Student: Which surface of the target does this binder cover?

Tutor: A mostly helical patch on a DUF4411 family protein, where hydrophobic side chains lie among arginines and acidic residues. The binder is an 88-residue minibinder. Every structure here is computed, and every verdict on binding is a prediction drawn from a modelled interface, not a measurement.

Student: The target sequence is: MYLVDSNIVINGFRTYPPDSFPSYWRAIESFVERGKFLFHEKVCEEILIHEDDKSSWLKKTVPRDCWIRRDDEIESYRAVAKWARVDRQPAYNPQEVRQFLNIADSWLVASAHAKRFTILTNETPAASKEKRIKIPDAAEAFSIPCISNLQFLRRHNLRF

The starting binder is: GRRRRRRRERLEELFRDLVRLLREFKRLLERNGDDDEARFEYRELFEAILFFIIYVDDDDDDDAEDDEAYFRRLKRYFERALERKRRR

In silico complex, binder last:
């Protein structure tokens, strides 16, 4: 089961415009319908802010009663917060930690830790000068698999 | 030291108790989703638990006594609120 980062949908609409790639979106929707693609409430809120075609797609494809909620993940969220604050070395800047804890990224890692999901994200590990906390780096600390959209397509032999 | 460790243990117990209370309010909402008071109390408790994780777990300063007192008072508030709902 894949927990989907918002950049998969947002960048997906840019990379695979639905007018030109309808079979791509039919495959994505099939994974959602089969319960293989899961969406966290924080991710859904990020997509809905756009108020455009991708927001409309989300409302149609992933009803609110299917959203993964934060309140089942409190202990895992606390573990992620501790890692970001204390366990990771060298230390992150405290303001970067607070930003991370207040955006979807930390909740994706917490949910995947609690429920043993694979994270689907195009985010890459931090380059040497990057100050922000990146999803793949946090996921690695908790032995959570991350795969890119391209790795997902190859894994499932999807052709468009 | 030992004094700091005992305080950490008390704060940890408070955290566990707050999470237990949150789960009790969730069960109430599952039985009666129209209870606006319980929904508000659930949200307030959830936000207090997040505040604990983000700020209070950053453990190293003189504010720890004020935090313990605050969360002990908060625990009592929600325990009383839960007890009132059980009497109905």
């Amino acid at each position: 089961m894949y927990l989907v980062d918002s950049n998969i949908v947002i960048n997906g609409f840019r990379t695979y415009p639905p007018d030109s790639f309808p079979s791509y979106w039919r495959a994505i929707e099939s994974f959602v319908e089969r319960g293989k693609f899961l969406f966290h409430e924080k991710v859904c809120e990020e997509i809905l802010i756009h108020e455009d075609d991708k927001s409309s797609w989300l409302k149609k494809t992933v009803p609110r009663d299917c959203w993964i909620r934060r309140d089942d993940e409190i202990e895992s969220y606390r573990a992620v917060a501790k890692w970001a604050r204390v366990d990771r070395q060298p230390a992150y800047n405290p303001q970067e930690v607070r930003q991370f804890l207040n955006i979807a990224d930390s909740w994706l890692v917490a949910s995947a830790h609690a429920k043993r999901f694979t994270i689907l994200t195009n985010e890459t590990p931090a380059a040497s000068k990057e100050k922000r906390i990146k999803i793949p780096d946090a996921a690695e600390a908790f032995s959570i698999p991350c795969i890119s959209n391209l790795q997902f397509l190859r894994r499932h032999n999807l052709r468009f | 030291g030992r004094r700091r460790r005992r305080r950490r243990e008390r704060l940890e117990e408070l955290f566990r108790d707050l999470v237990r209370l949150l789960r009790e309010f969730k069960r109430l909402l599952e039985r009666n989703g129209d209870d606006d008071e319980a929904r508000f109390e659930y949200r307030e408790l959830f936000e207090a638990i997040l505040f604990f994780i983000i700020y209070v777990d950053d453990d190293d300063d003189d504010d720890a006594e004020d935090d313990e007192a605050y969360f002990r008072r908060l625990k009592r508030y929600f325990e009383r609120a839960l007890e009132r709902k059980r009497r109905r």

The first round makes the binder mutation Tyr55→Trp. What happens?

Tutor: Predicted affinity is about unchanged. Tyr55, in the binder's second helix, rests against the target's Arg98, and tryptophan does the same. The larger ring finds no new partner, and although binder Asp58 gains a salt bridge to target Arg85, the starting design remains the current lead.

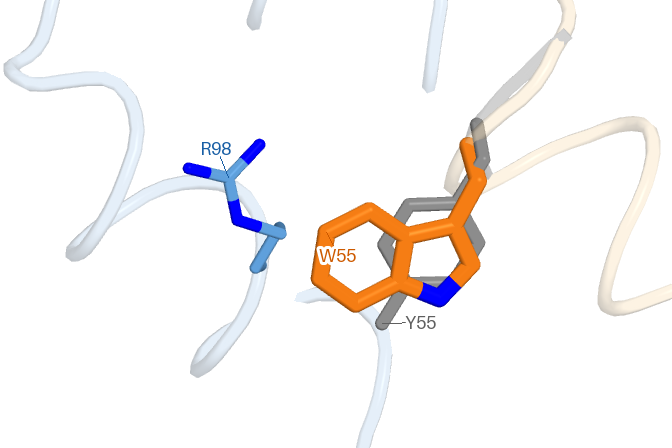
Tyr55→Trp beside target Arg98, with the old side chain gray, the new one orange and the target's residues blue. The close-ups each come from a single predicted structure, whose polar contacts are dashed; the description keeps to bonds found in a majority of the models.

Student: What about Phe15→Tyr together with Ile53→Phe?

Tutor: That is a large predicted loss, and the pair is dropped. In the first helix, Tyr15 keeps the contact with target Arg78 and adds a hydrogen bond to target Glu75. In the second, Phe53 lies against the target's Ile74 and Arg78, whereas isoleucine meets Tyr77 and Arg78. Binder Phe46 reaches target Trp107, but binder Asp57 loses its salt bridge to Arg78. The bulky ring at 53 may fit poorly, though this round alone cannot separate the mutations.

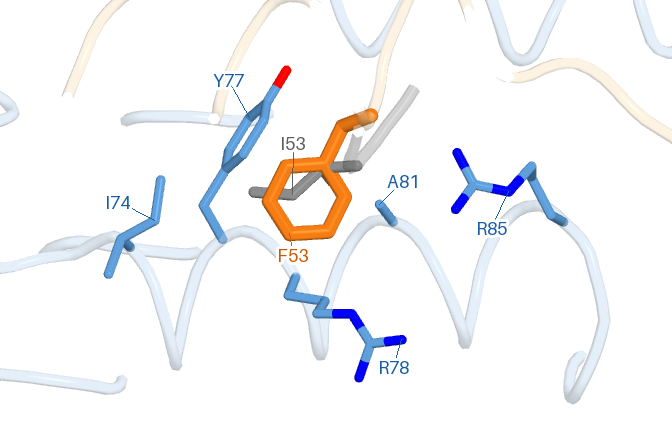
Ile53→Phe among target Ile74, Tyr77, Arg78, Ala81 and Arg85.

Student: How does Glu12→Asp fare?

Tutor: It ranks about the same and is not kept. The shorter acid in the first helix still pairs with target Arg78, so either length seems to serve. Added contacts from the binder's Val19, Leu50 and Ile53 to target Ile74 bring no clear benefit.

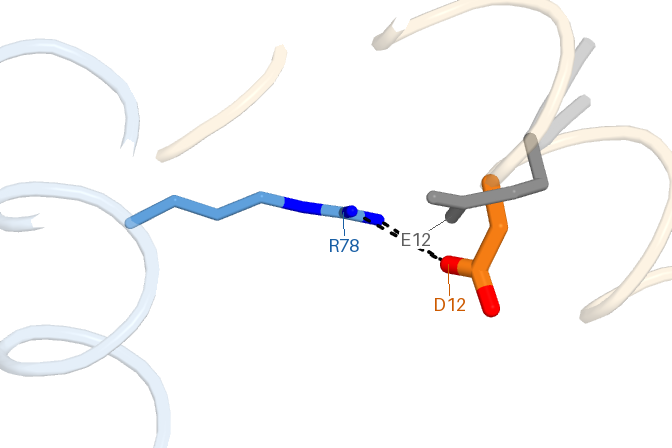
Glu12→Asp beside target Arg78.

Student: And Phe15→Tyr by itself?

Tutor: This design is predicted to bind more tightly and becomes the current lead. The ring still lies against target Arg78, while the added hydroxyl hydrogen-bonds to target Glu75, which phenylalanine cannot do. Elsewhere, the binder's Leu50 and Ile53 meet target Ile74, and its Asp58 pairs with target Arg85. Similar side effects appear in earlier rounds without a gain, so the hydrogen bond is the likeliest cause. This also points to Ile53→Phe as the trouble in the second round.

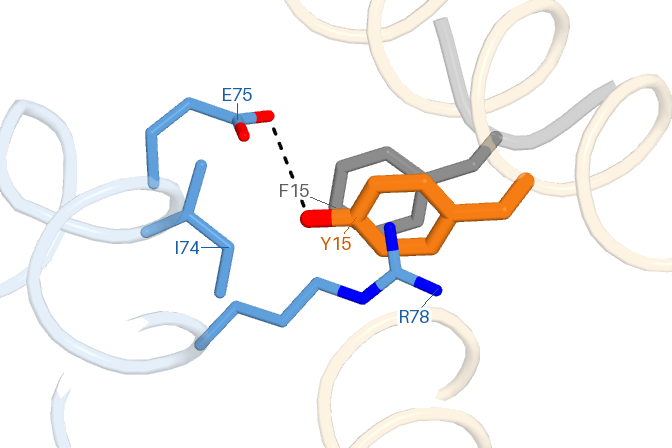
Phe15→Tyr with target Ile74, Glu75 and Arg78.

Student: With Tyr15 carried forward, what do Leu22→His and Leu50→Ile do?

Tutor: The modelled interface improves, and both join the current lead. Leu22, in the first helix, has no lasting contact with the target, but histidine there reaches target Ile74. In the second helix, Ile50 keeps leucine's contacts with the target's Tyr77 and Trp107 while giving up Ile74. Binder Ile53 also leaves Ile74, and binder Ile54 gains Tyr77. The packing may be better distributed across this hydrophobic patch, but neither mutation can be credited separately.

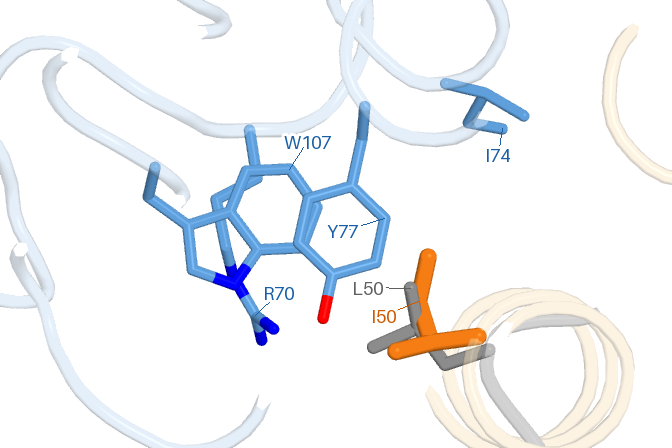
Leu50→Ile among target Arg70, Ile74, Tyr77 and Trp107.

Student: Next come Val56→Ser and Asp57→Val. What is the result?

Tutor: Predicted affinity decreases, so the current lead stays. Both sit at the end of the second helix, where position 56 has no stable target partner before or after. Asp57 forms a salt bridge with target Arg78, whereas valine leans on target Arg85. Binder Asp58 also loses the salt bridge it makes to target Arg98 in the current lead. Giving up charge pairs on such an arginine-rich surface plausibly explains the loss.

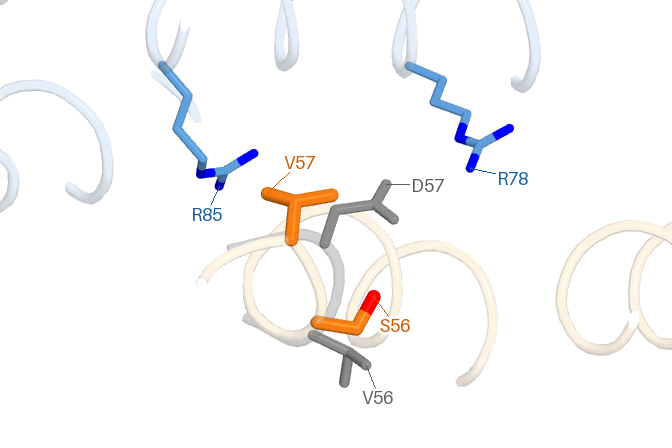
Asp57→Val and Val56→Ser with target Arg78 and Arg85.

Student: What does Asp58→Phe do in the adjoining loop?

Tutor: There is no clear predicted gain or loss, and it is set aside. Aspartate touches target Arg85 and pairs with target Arg98. Phenylalanine instead spreads across the target's Arg78, Lys82, Arg85 and Val86. The new packing may just repay the lost salt bridge, so touching more residues need not mean a better design.

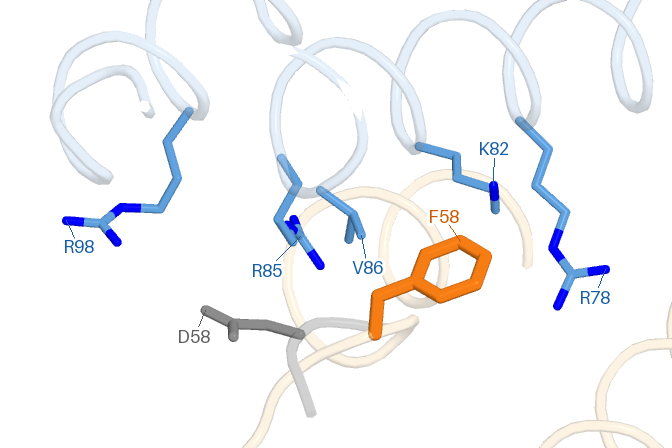
Asp58→Phe with target Arg78, Lys82, Arg85, Val86 and Arg98.

Student: And Ala64→Leu?

Tutor: The ranking holds level, and alanine stays. This third-helix position makes no consistent contact with the target as either residue, so the extra hydrophobic bulk apparently has nothing there to cover.

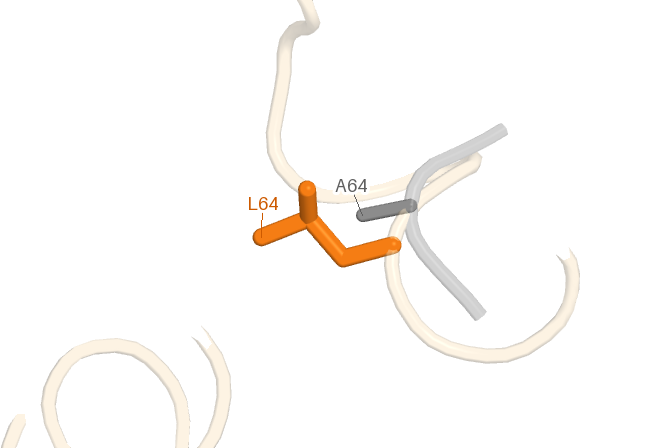
Ala64→Leu, with no target residue near enough to draw.

Student: What if Glu30→Arg accompanies Asp58→Phe?

Tutor: Predicted binding is much the same, so neither is kept. The charge reversal in the first helix engages nothing on the target. Phe58 again exchanges the salt bridge for packing, and binder Ile53 loses its backbone hydrogen bond to target Arg85 without an evident net cost.

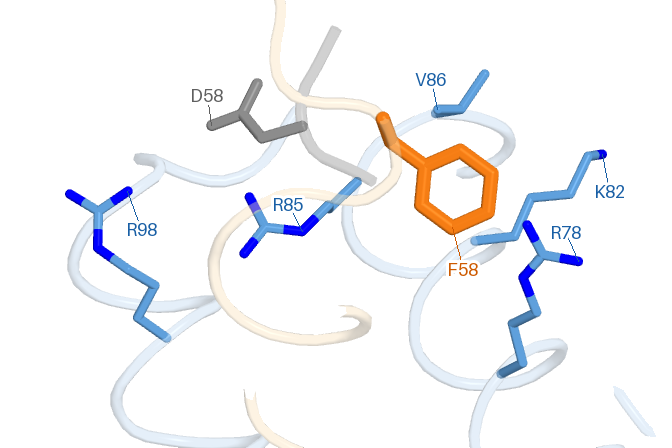
Asp58→Phe near target Arg78, Lys82, Arg85, Val86 and Arg98.

Student: And Phe40→Arg with Asp58→Phe?

Tutor: That also ranks alongside the current lead, which stands. Position 40 is in the second helix, but neither side chain there holds on to the target. Phe58 makes the same exchange as before, and the backbone bond from binder Ile53 to target Arg85 is again missing.

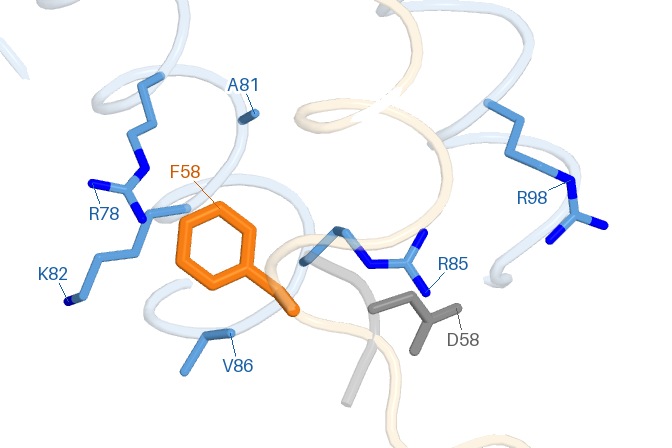
Asp58→Phe among target Arg78, Ala81, Lys82, Arg85, Val86 and Arg98.

Student: How about Tyr55→Ala with Asp58→Phe?

Tutor: Predicted affinity hardly moves, and the pair is left behind. Alanine gives up tyrosine's contact with target Arg98, while Phe58 meets the target's Arg78, Lys82 and Val86. Binder Tyr55 looks dispensable in this setting, though new contacts may compensate, including a backbone hydrogen bond between binder Asp57 and target Arg85.

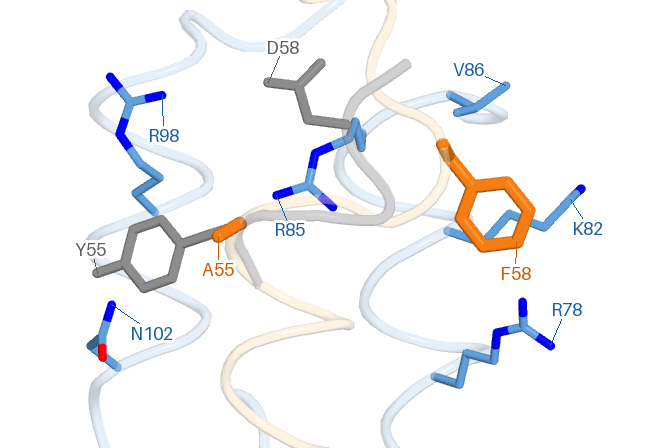
Asp58→Phe and Tyr55→Ala with target Arg78, Lys82, Arg85, Val86, Arg98 and Asn102.

Student: What comes of Phe52→Tyr?

Tutor: It is a predicted tie, so phenylalanine remains. Either ring at this second-helix position only grazes target Arg78, and new contacts from the binder's His22 and Phe46 to target Asp71 make no evident difference. Unlike at position 15, the added hydroxyl finds no hydrogen-bond partner on the target.

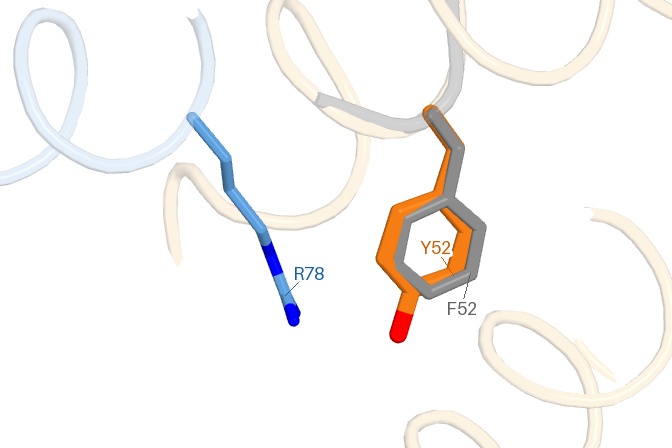
Phe52→Tyr beside target Arg78.

Student: And Val56→Ser combined with Asp58→Phe?

Tutor: The design ranks about level and is not adopted. Ser56, like valine, has no settled target contact, and Phe58 exchanges the target's Arg85 and Arg98 for Lys82 and Val86. Since serine is tolerated here, Asp57→Val is the likelier cause of the earlier loss in its company.

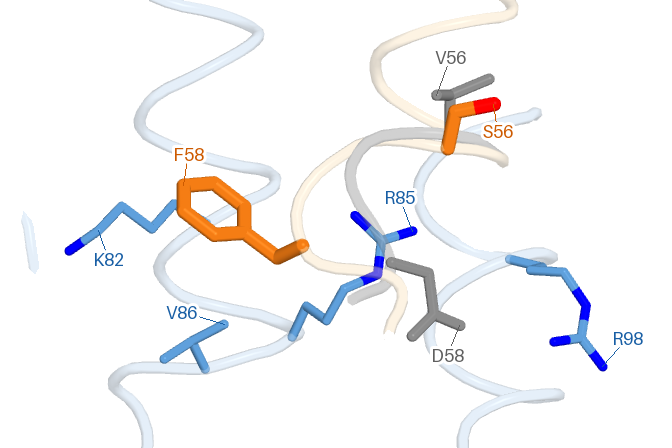
Asp58→Phe and Val56→Ser with target Lys82, Arg85, Val86 and Arg98.

Student: What happens with Ile53→Asp and Ile54→Leu?

Tutor: The binder is predicted to bind far more weakly, and both are discarded. In the current lead, these second-helix isoleucines together cover the target's Tyr77, Arg78 and Leu101, with backbone hydrogen bonds to its Arg85. The variant cannot be placed reliably on the target, so its contacts are unknown. Putting a charge into hydrophobic packing is probably costly, even near arginines, but the leucine may contribute too.

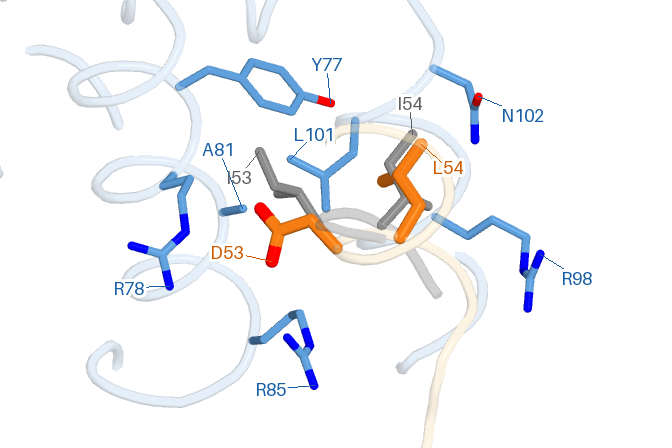
Ile53→Asp and Ile54→Leu with target Tyr77, Arg78, Ala81, Arg85, Arg98, Leu101 and Asn102.

Student: How does Arg10→Glu compare?

Tutor: Predicted affinity stays about where it is, as does the current lead. Neither residue at this first-helix position engages the target consistently. Binder Phe46 picks up target Asp71, but the added acid has no arginine partner across the interface.

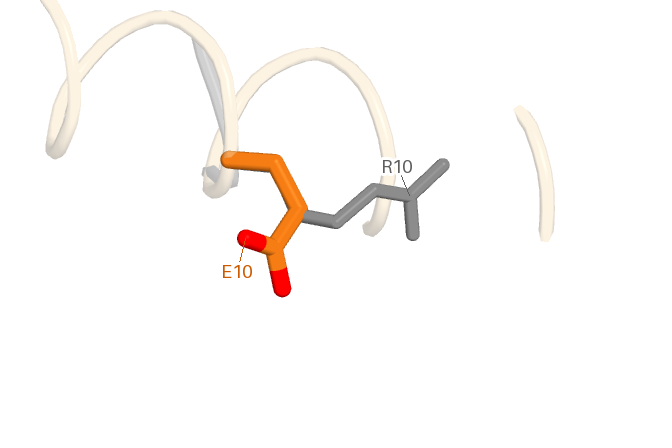
Arg10→Glu, with no target residue close enough to show.

Student: And Glu83→Arg?

Tutor: The modelled interface is about as good as before, and the mutation is not retained. This third-helix position has no regular target contact with either charge, which probably explains the indifference.

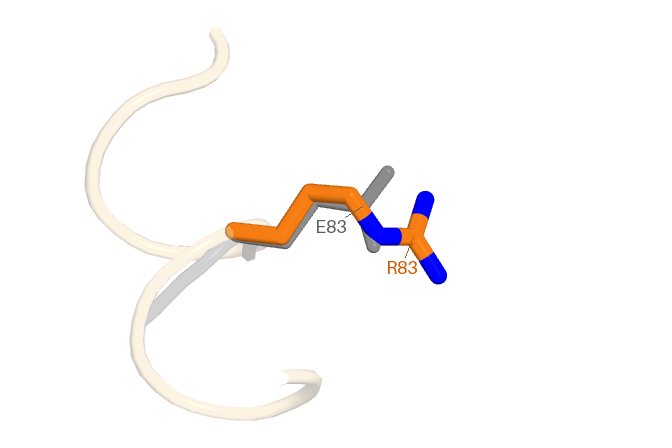
Glu83→Arg, with no target residue within drawing range.

Student: Which design is best overall?

Tutor: The one carrying Phe15→Tyr, Leu22→His and Leu50→Ile. It ranks better than the start, and its interface is confidently predicted. Its sequence is: GRRRRRRRERLEELYRDLVRLHREFKRLLERNGDDDEARFEYRELFEAIIFFIIYVDDDDDDDAEDDEAYFRRLKRYFERALERKRRR

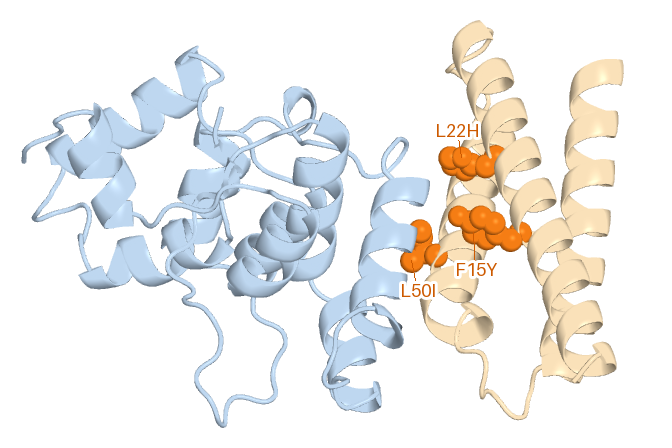
The whole final complex, with the target pale blue, the binder pale orange and the side chains that differ from the start as orange spheres.

Student: So what does this target want from a binder?

Tutor: The predictions favor a hydrophobic center, with the binder's Phe46, Ile49, Ile50, Ile53 and Ile54 covering the target's Ile74, Tyr77, Leu101 and Trp107. Binder His22 and Ile50 are favored as a pair. At position 15 they favor tyrosine, whose ring meets target Arg78 while its hydroxyl reaches target Glu75.

Around that center, the best model matches charges. The binder's Glu12 and Asp57 pair with target Arg78, its Glu47 with Arg70 and its Asp58 with Arg98. The target's acidic Glu75, Asp72 and Asp71 are met by the binder's Arg16, Lys26 and Tyr42 respectively.

The predictions argue against a bulky ring or an acid at binder position 53, and against replacing the acid at 57 with valine, although each warning is inferred from paired mutations. Positions 12, 52, 55 and 58 tolerate the alternatives tried, and changing charge or bulk away from the interface brings no predicted gain.